# Nanobody substitutions against an EfeO-type cupredoxin-like protein

The target is an EfeO-type cupredoxin-like domain-containing protein from Bacilli.

Target sequence: MFGKISNEVKVTVDGGYKPDHFKLKAGVPAKVTFVRVSDKGCTQQVIFNGEKRDLPLNQPITFEFTPAEKETIDWSCGMKMVHGKYVVK

Starting nanobody, numbered sequentially along the chain: EVKLVESGGGLVQPGGSLRLSCAASGFTTGIDVMGWYRQTPGKQRDLVADINYNGDTTYGDSVKGRFTISRDNTKNTVYLQMNSLKPEDTAVYYCAAEPFDVEGHIYWGQGTQVTVSS

The two are predicted to dock like this:
Amino acid sequence: MFGKISNEVKVTVDGGYKPDHFKLKAGVPAKVTFVRVSDKGCTQQVIFNGEKRDLPLNQPITFEFTPAEKETIDWSCGMKMVHGKYVVK
Amino acid sequence: EVKLVESGGGLVQPGGSLRLSCAASGFTTGIDVMGWYRQTPGKQRDLVADINYNGDTTYGDSVKGRFTISRDNTKNTVYLQMNSLKPEDTAVYYCAAEPFDVEGHIYWGQGTQVTVSS
Repeated sequence: MFGKISNEVKVTVDGGYKPDHFKLKAGVPAKVTFVRVSDKGCTQQVIFNGEKRDLPLNQPITFEFTPAEKETIDWSCGMKMVHGKYVVK
Repeated sequence: EVKLVESGGGLVQPGGSLRLSCAASGFTTGIDVMGWYRQTPGKQRDLVADINYNGDTTYGDSVKGRFTISRDNTKNTVYLQMNSLKPEDTAVYYCAAEPFDVEGHIYWGQGTQVTVSS
């Protein structure tokens, strides 16, 4: 699996993010889905790609976008206390 | 400075077992994929097993059922448990790691010799 990238990613939110790091391929449409499965932590909202969205319990919330540039992007919970990142390659 | 330090290689009789370890240091972005390749003289390096940050694994056909890969993300260390060893497993085993960065460069250890001989 070295060098392999999937632009469809599911992030489980249970007081933190799993995974909290992933890779996306530049120029390929991406779908990143957050599913909050507990009331732990400050993760009832997510700030992803500059957009803040609520994460209702057990409801998939999907961000769709096409990453254009090779870069590292930080994302976080609404209070910016719990973080993740992705790398566009 | 990125370093991959392999250990656990050696000489073992057929049917025996060895456990390889590879400790990674100097990665500032975290490590996505860690794994093991092996090489015999005159041949290309072959994938033995790999494991990503989430714990998903891949095994080469010749080692399925005999080898088990695992990793400890808190120690940035990958392990290869090698059971039921055969003379055909004799090779230099290389640790490899791919970081979470835009370059995607694969880093390699110096290799550790595994010799299976009666």

Every structure and binding outcome described here comes from computation, and none from experiment.

## Step 1: p.Tyr53Leu

The substitution p.Tyr53Leu, in the binder's CDR2, is predicted to weaken binding greatly relative to the starting design. Tyr53 only grazes the target's Asp20, yet with leucine the nanobody cannot be placed reliably. So light a contact hardly explains the loss, though the aromatic ring or its hydroxyl may matter more than the starting model shows. Tyrosine stays.

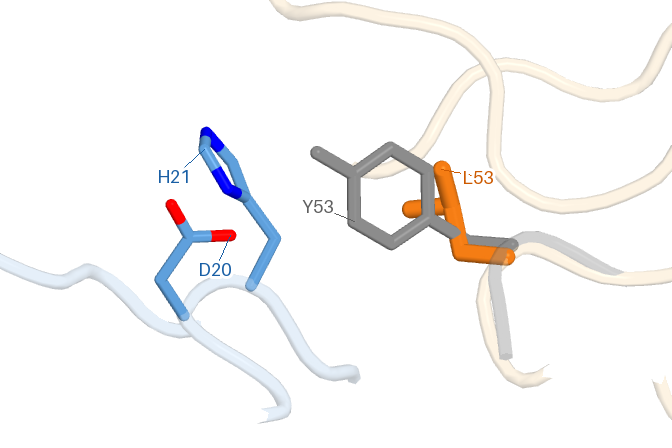
Close-up of p.Tyr53Leu laid onto the earlier pose, with the old side chain in gray, the new one in orange, and target residues Asp20 and His21 in blue. These views use one predicted model apiece and draw its polar contacts as dashes; some don't hold up in repeat predictions, and the text doesn't count them.

## Step 2: p.Asp50Tyr

Also in CDR2, p.Asp50Tyr is predicted to weaken binding sharply. Asp50 hydrogen-bonds to the backbone of the target's Met1 and lies against both Met1 and Phe2. The tyrosine variant has no dependable binding geometry and is dropped. Its ring probably cannot reproduce the short polar contact, and may crowd the target's N-terminus.

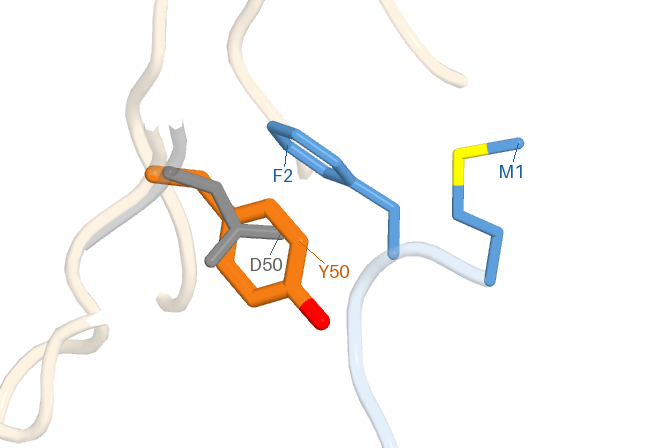
The p.Asp50Tyr site with target residues Met1 and Phe2.

## Step 3: p.Asp101Trp

In CDR3, p.Asp101Trp is predicted to weaken binding. Asp101 uses its backbone to hydrogen-bond with the target's Lys89, whereas the variant's placement is uncertain. Tryptophan has the same backbone groups, so the cost may come from an altered loop shape or from losing a negative charge near lysine. The starting design remains the best so far.

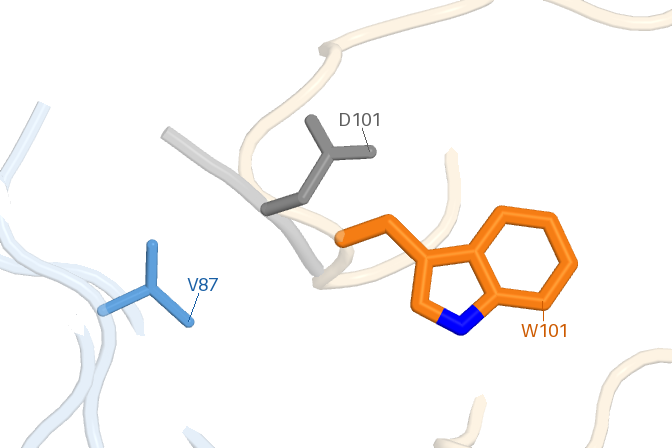
The substitution p.Asp101Trp, shown with the target's Val87.

## Step 4: p.Asn54Leu

Back in CDR2, p.Asn54Leu is predicted to strengthen binding. Asn54 rests against the target's Pro19, while Leu54 has no consistent partner in this model. The binder also loses the packing of Asp32 against target Lys23, that of Phe100 against target Phe22, and the backbone hydrogen bond from Asp101 to target Lys89. These changes do not account for the gain, but Leu54 is carried forward in the best design so far.

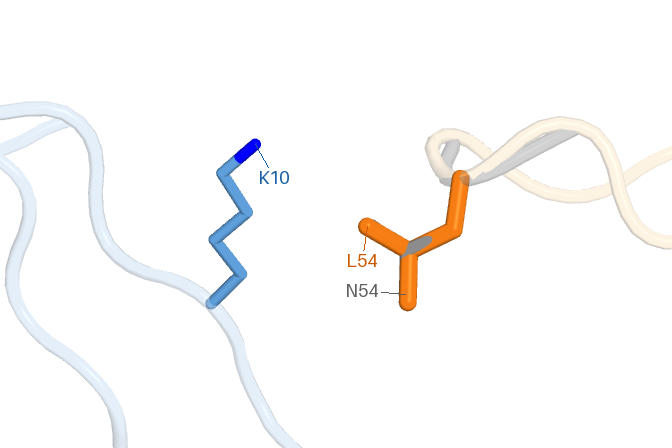
The p.Asn54Leu site and target Lys10, with the old binder laid onto the new pose.

## Step 5: p.Ala96Leu

Added to the Leu54 design, p.Ala96Leu is predicted to weaken binding severely. Ala96, at the base of CDR3, touches the target's Phe2, as do the binder's Val33, Tyr37, Asp50, Glu98 and Ile106. With leucine, no convincing complex emerges. The likely reason is that a methyl group leaves room for the phenyl ring, while a larger side chain takes its space. Alanine is retained.

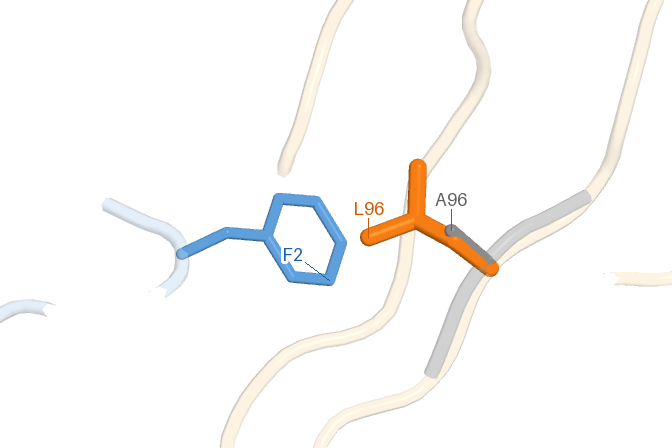
The p.Ala96Leu variant superposed on the earlier pose, with target Phe2.

## Step 6: p.Phe100Glu

A large drop in binding is predicted for p.Phe100Glu in CDR3. In the best design so far, Phe100 brushes the target's His21; in the starting model it lies against His21, Phe22, Lys23 and Val87. The glutamate variant cannot be positioned with confidence and is set aside. This stretch of target strands seems to suit a broad nonpolar ring better than a carboxylate, which is costly to strip of water.

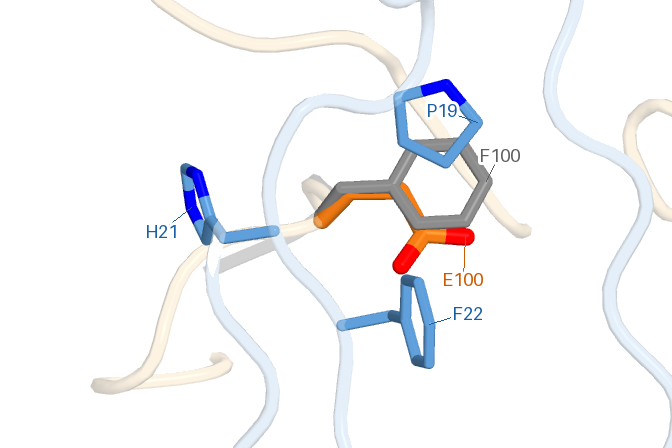
The p.Phe100Glu variant laid onto the earlier pose, with target Pro19, His21 and Phe22.

## Step 7: p.Thr58Phe

The CDR2 substitution p.Thr58Phe is predicted to leave binding about unchanged. Threonine scarcely reaches the target's Met1, whereas phenylalanine settles against it. Elsewhere, binder Leu47 gains contact with target Phe2, and binder Asn52 loses contact with Met1. This looks like one set of contacts traded for another, and Thr58 stays.

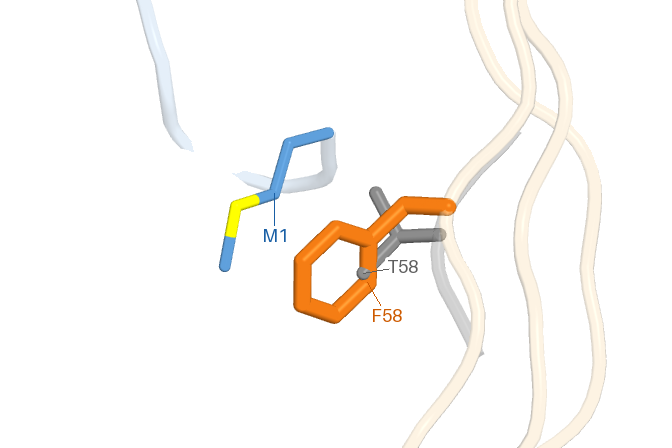
The p.Thr58Phe site with the target's Met1.

## Step 8: p.Asp50Trp

At CDR2 position 50, p.Asp50Trp is predicted to weaken binding greatly. Aspartate's hydrogen bond to the target's Met1 backbone and its contacts with Met1 and Phe2 give way to a poorly defined complex. As with tyrosine, a large aromatic group appears ill suited to this compact polar site, so aspartate is kept.

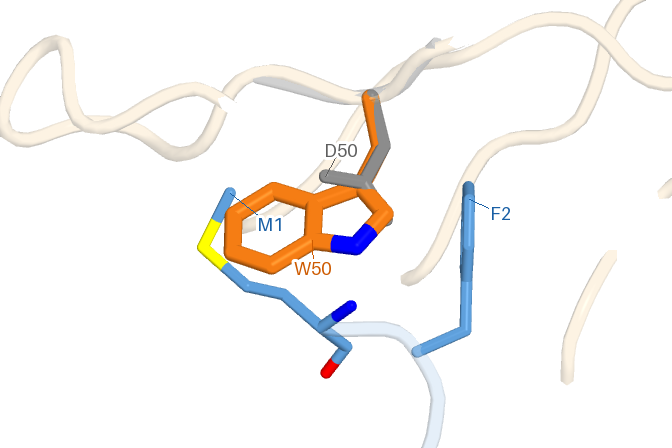
The p.Asp50Trp variant overlaid on the earlier pose, with target Met1 and Phe2.

## Step 9: p.Gly35Ala

Predicted binding holds roughly level with p.Gly35Ala in CDR1. Gly35 makes only glancing contact with the target's Phe2. The added methyl group meets that residue more fully, but binder Asp50 loses its own contact with Phe2. The two effects may cancel, and the substitution is not carried forward.

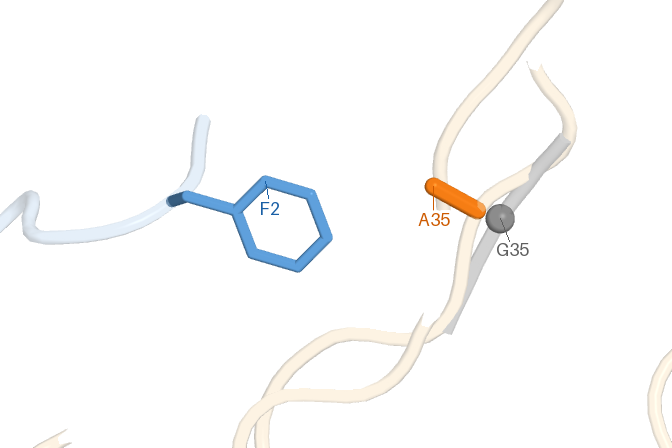
The p.Gly35Ala site and target Phe2, with the old binder superposed on the new pose.

## Step 10: p.Gly104Asp

In CDR3, p.Gly104Asp is predicted to strengthen binding. Neither glycine nor aspartate makes a persistent contact with the target. Nearby, however, the backbones of binder Asp101 and Glu103 both gain hydrogen bonds to the target's Lys89. The effect is plausibly indirect: replacing glycine restricts the loop, and the negative charge may favor an approach to lysine. The best design so far now carries p.Asn54Leu + p.Gly104Asp.

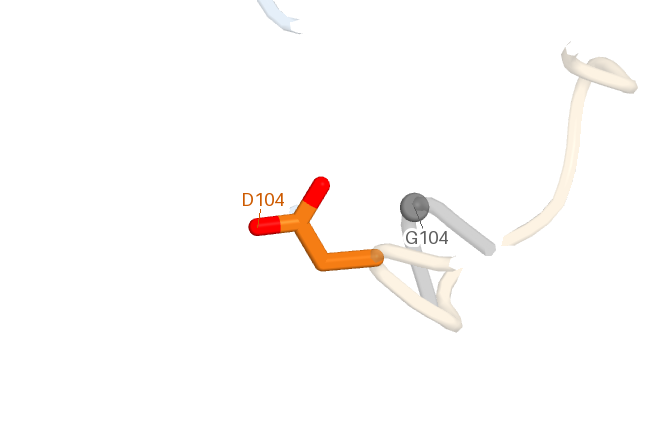
The p.Gly104Asp site with the old binder laid onto the new pose and no target residue close enough to draw.

## Step 11: p.Asp50Tyr

On the background of Leu54 and Asp104, p.Asp50Tyr is again predicted to weaken binding sharply. Asp50 still hydrogen-bonds to the target's Met1 backbone and touches Met1 and Phe2, and tyrosine again leaves the complex unresolved. The two retained substitutions apparently do nothing to relax the demands of this site, and Asp50 remains.

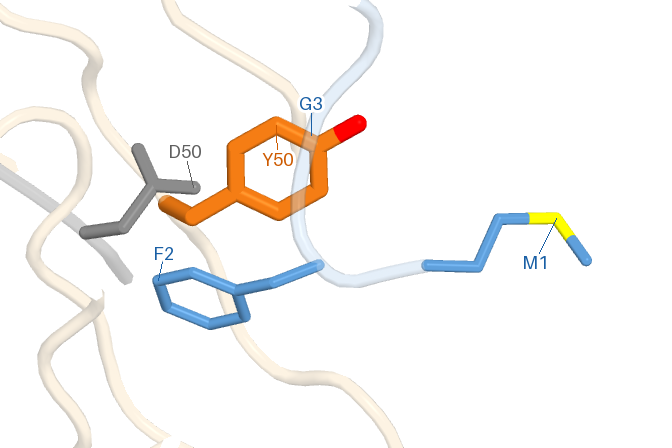
The p.Asp50Tyr site with target Met1, Phe2 and Gly3.

## Step 12: p.Gly35Leu

With p.Gly35Leu in CDR1, binding is predicted to weaken drastically. Glycine sits at the edge of contact with the target's Phe2, and the leucine variant finds no reliable fit. Since alanine is tolerated in step 9, this suggests a size limit: a methyl group fits beside the ring, but leucine would displace it. Glycine is kept.

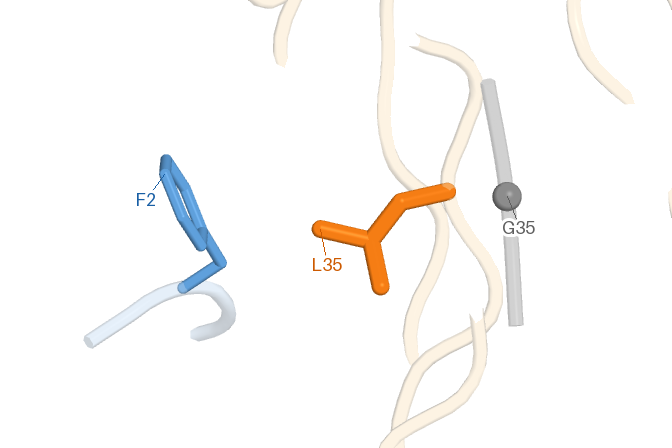
The substitution p.Gly35Leu, shown with target Phe2.

## Step 13: p.Val33Gly

Nearby in CDR1, p.Val33Gly is predicted to weaken binding by a wide margin. Val33 presses against both Met1 and Phe2 of the target, and without its side chain the binding arrangement becomes uncertain. Glycine probably removes a hydrophobic wall for these two residues and may also loosen the backbone. Valine stays.

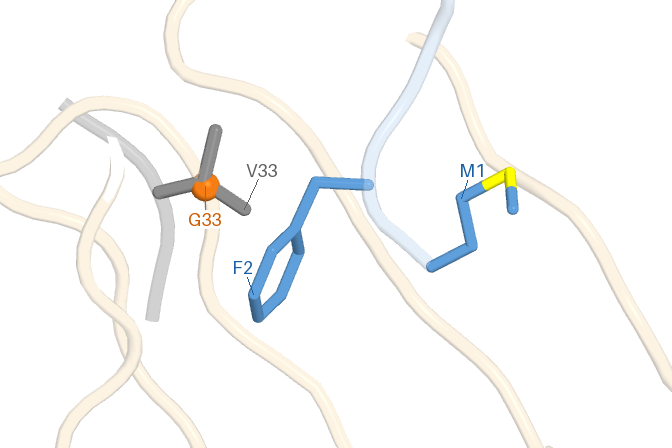
The p.Val33Gly site with target Met1 and Phe2.

## Step 14: p.Glu103Thr

The CDR3 substitution p.Glu103Thr is predicted to weaken binding. Threonine preserves the backbone hydrogen bond that Glu103 makes to the target's Lys89. What disappears is a hydrogen bond in another loop, which binder Tyr53 makes to target Asp20 in the best design so far. A small shift of the nanobody, or less negative charge near Lys89, could be responsible. Glu103 is retained.

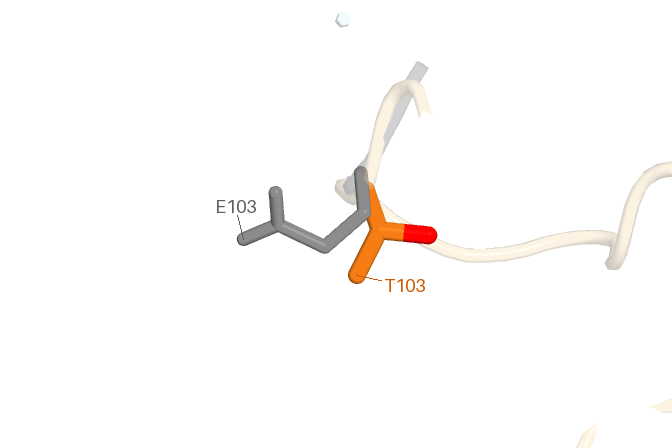
The p.Glu103Thr site, with no target residue near enough to be shown.

## Step 15: p.Gly30Leu

In CDR1, p.Gly30Leu is predicted to strengthen binding. Gly30 has no stable contact with the target, whereas leucine reaches His21 on a target strand. Laying a nonpolar side chain against the histidine probably extends the buried surface without disturbing the rest of the interface. Leu30 joins Leu54 and Asp104 in the best design so far.

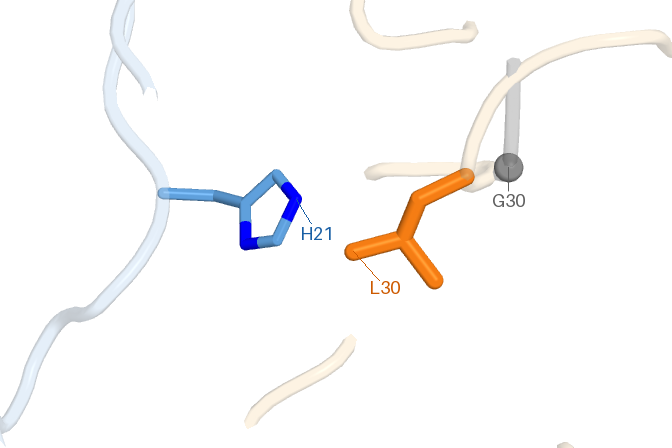
The p.Gly30Leu site with the target's His21.

## Step 16: p.Leu54Ser

Binding is predicted to weaken with p.Leu54Ser in CDR2. In the best design so far, Leu54 rests on the target's Pro19, which serine only skims. Binder Tyr53 loses its hydrogen bonds to the backbones of target Asp20 and His21, and binder Phe100 loses contact with target Lys23.

New packing between Tyr53 and Asp20, and a salt bridge from binder Asp104 to target Lys89, apparently do not compensate. Leucine outperforms both asparagine and serine here, which suggests a preference for a nonpolar side chain, and it is kept.

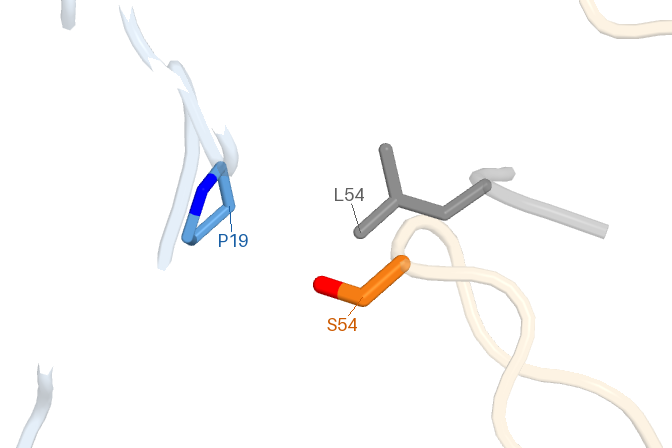
The p.Leu54Ser site with the target's Pro19.

## The design with p.Gly30Leu + p.Asn54Leu + p.Gly104Asp

The best design overall carries p.Gly30Leu + p.Asn54Leu + p.Gly104Asp. It is predicted to bind far more strongly than the starting nanobody, and its interface is modelled with confidence.

Final sequence: EVKLVESGGGLVQPGGSLRLSCAASGFTTLIDVMGWYRQTPGKQRDLVADINYLGDTTYGDSVKGRFTISRDNTKNTVYLQMNSLKPEDTAVYYCAAEPFDVEDHIYWGQGTQVTVSS

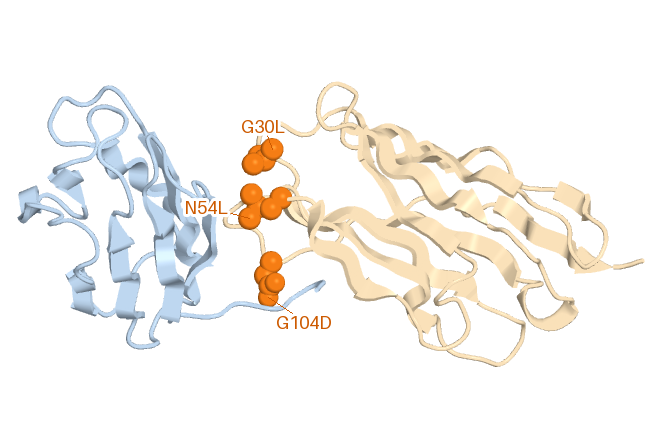
The whole final complex, with the target in pale blue, the binder in pale orange, and side chains that differ from the start as orange spheres.

## What this target wants from a binder

The predictions favor a close fit around the target's Met1 and Phe2. The binder's Val33, Tyr37, Ala96 and Ile106 supply the nonpolar lining, while Asp50 and Glu98 hydrogen-bond to the target backbone. Position 35 is best left as glycine or alanine, position 96 small, and position 50 as aspartate.

Along the target's Pro19 to Lys23, the models favor nonpolar and aromatic side chains: binder Leu54 against Pro19, Leu30 against His21, and Phe100 across His21, Phe22 and Lys23. In the final model, binder Tyr53 adds hydrogen bonds to Asp20 and His21, which may explain why leucine is a poor replacement.

The target's lysines are best met by acidic residues and well-placed backbone groups. Binder Asp32 pairs with Lys23, Glu98 pairs with both Lys23 and Lys89, and the backbones of Asp101 and Glu103 engage Lys89. Between those two, Val102 covers the target's Lys70, Glu71 and Val87. Aspartate is favored over glycine at binder position 104, even without a steady contact of its own.

On the binder, the predictions argue against leucine-sized bulk at 35 or 96, large aromatics at 50, removing the Val33 side chain, giving up the rings at 53 or 100, small polar residues at 54, and trading away the acids at 101 or 103.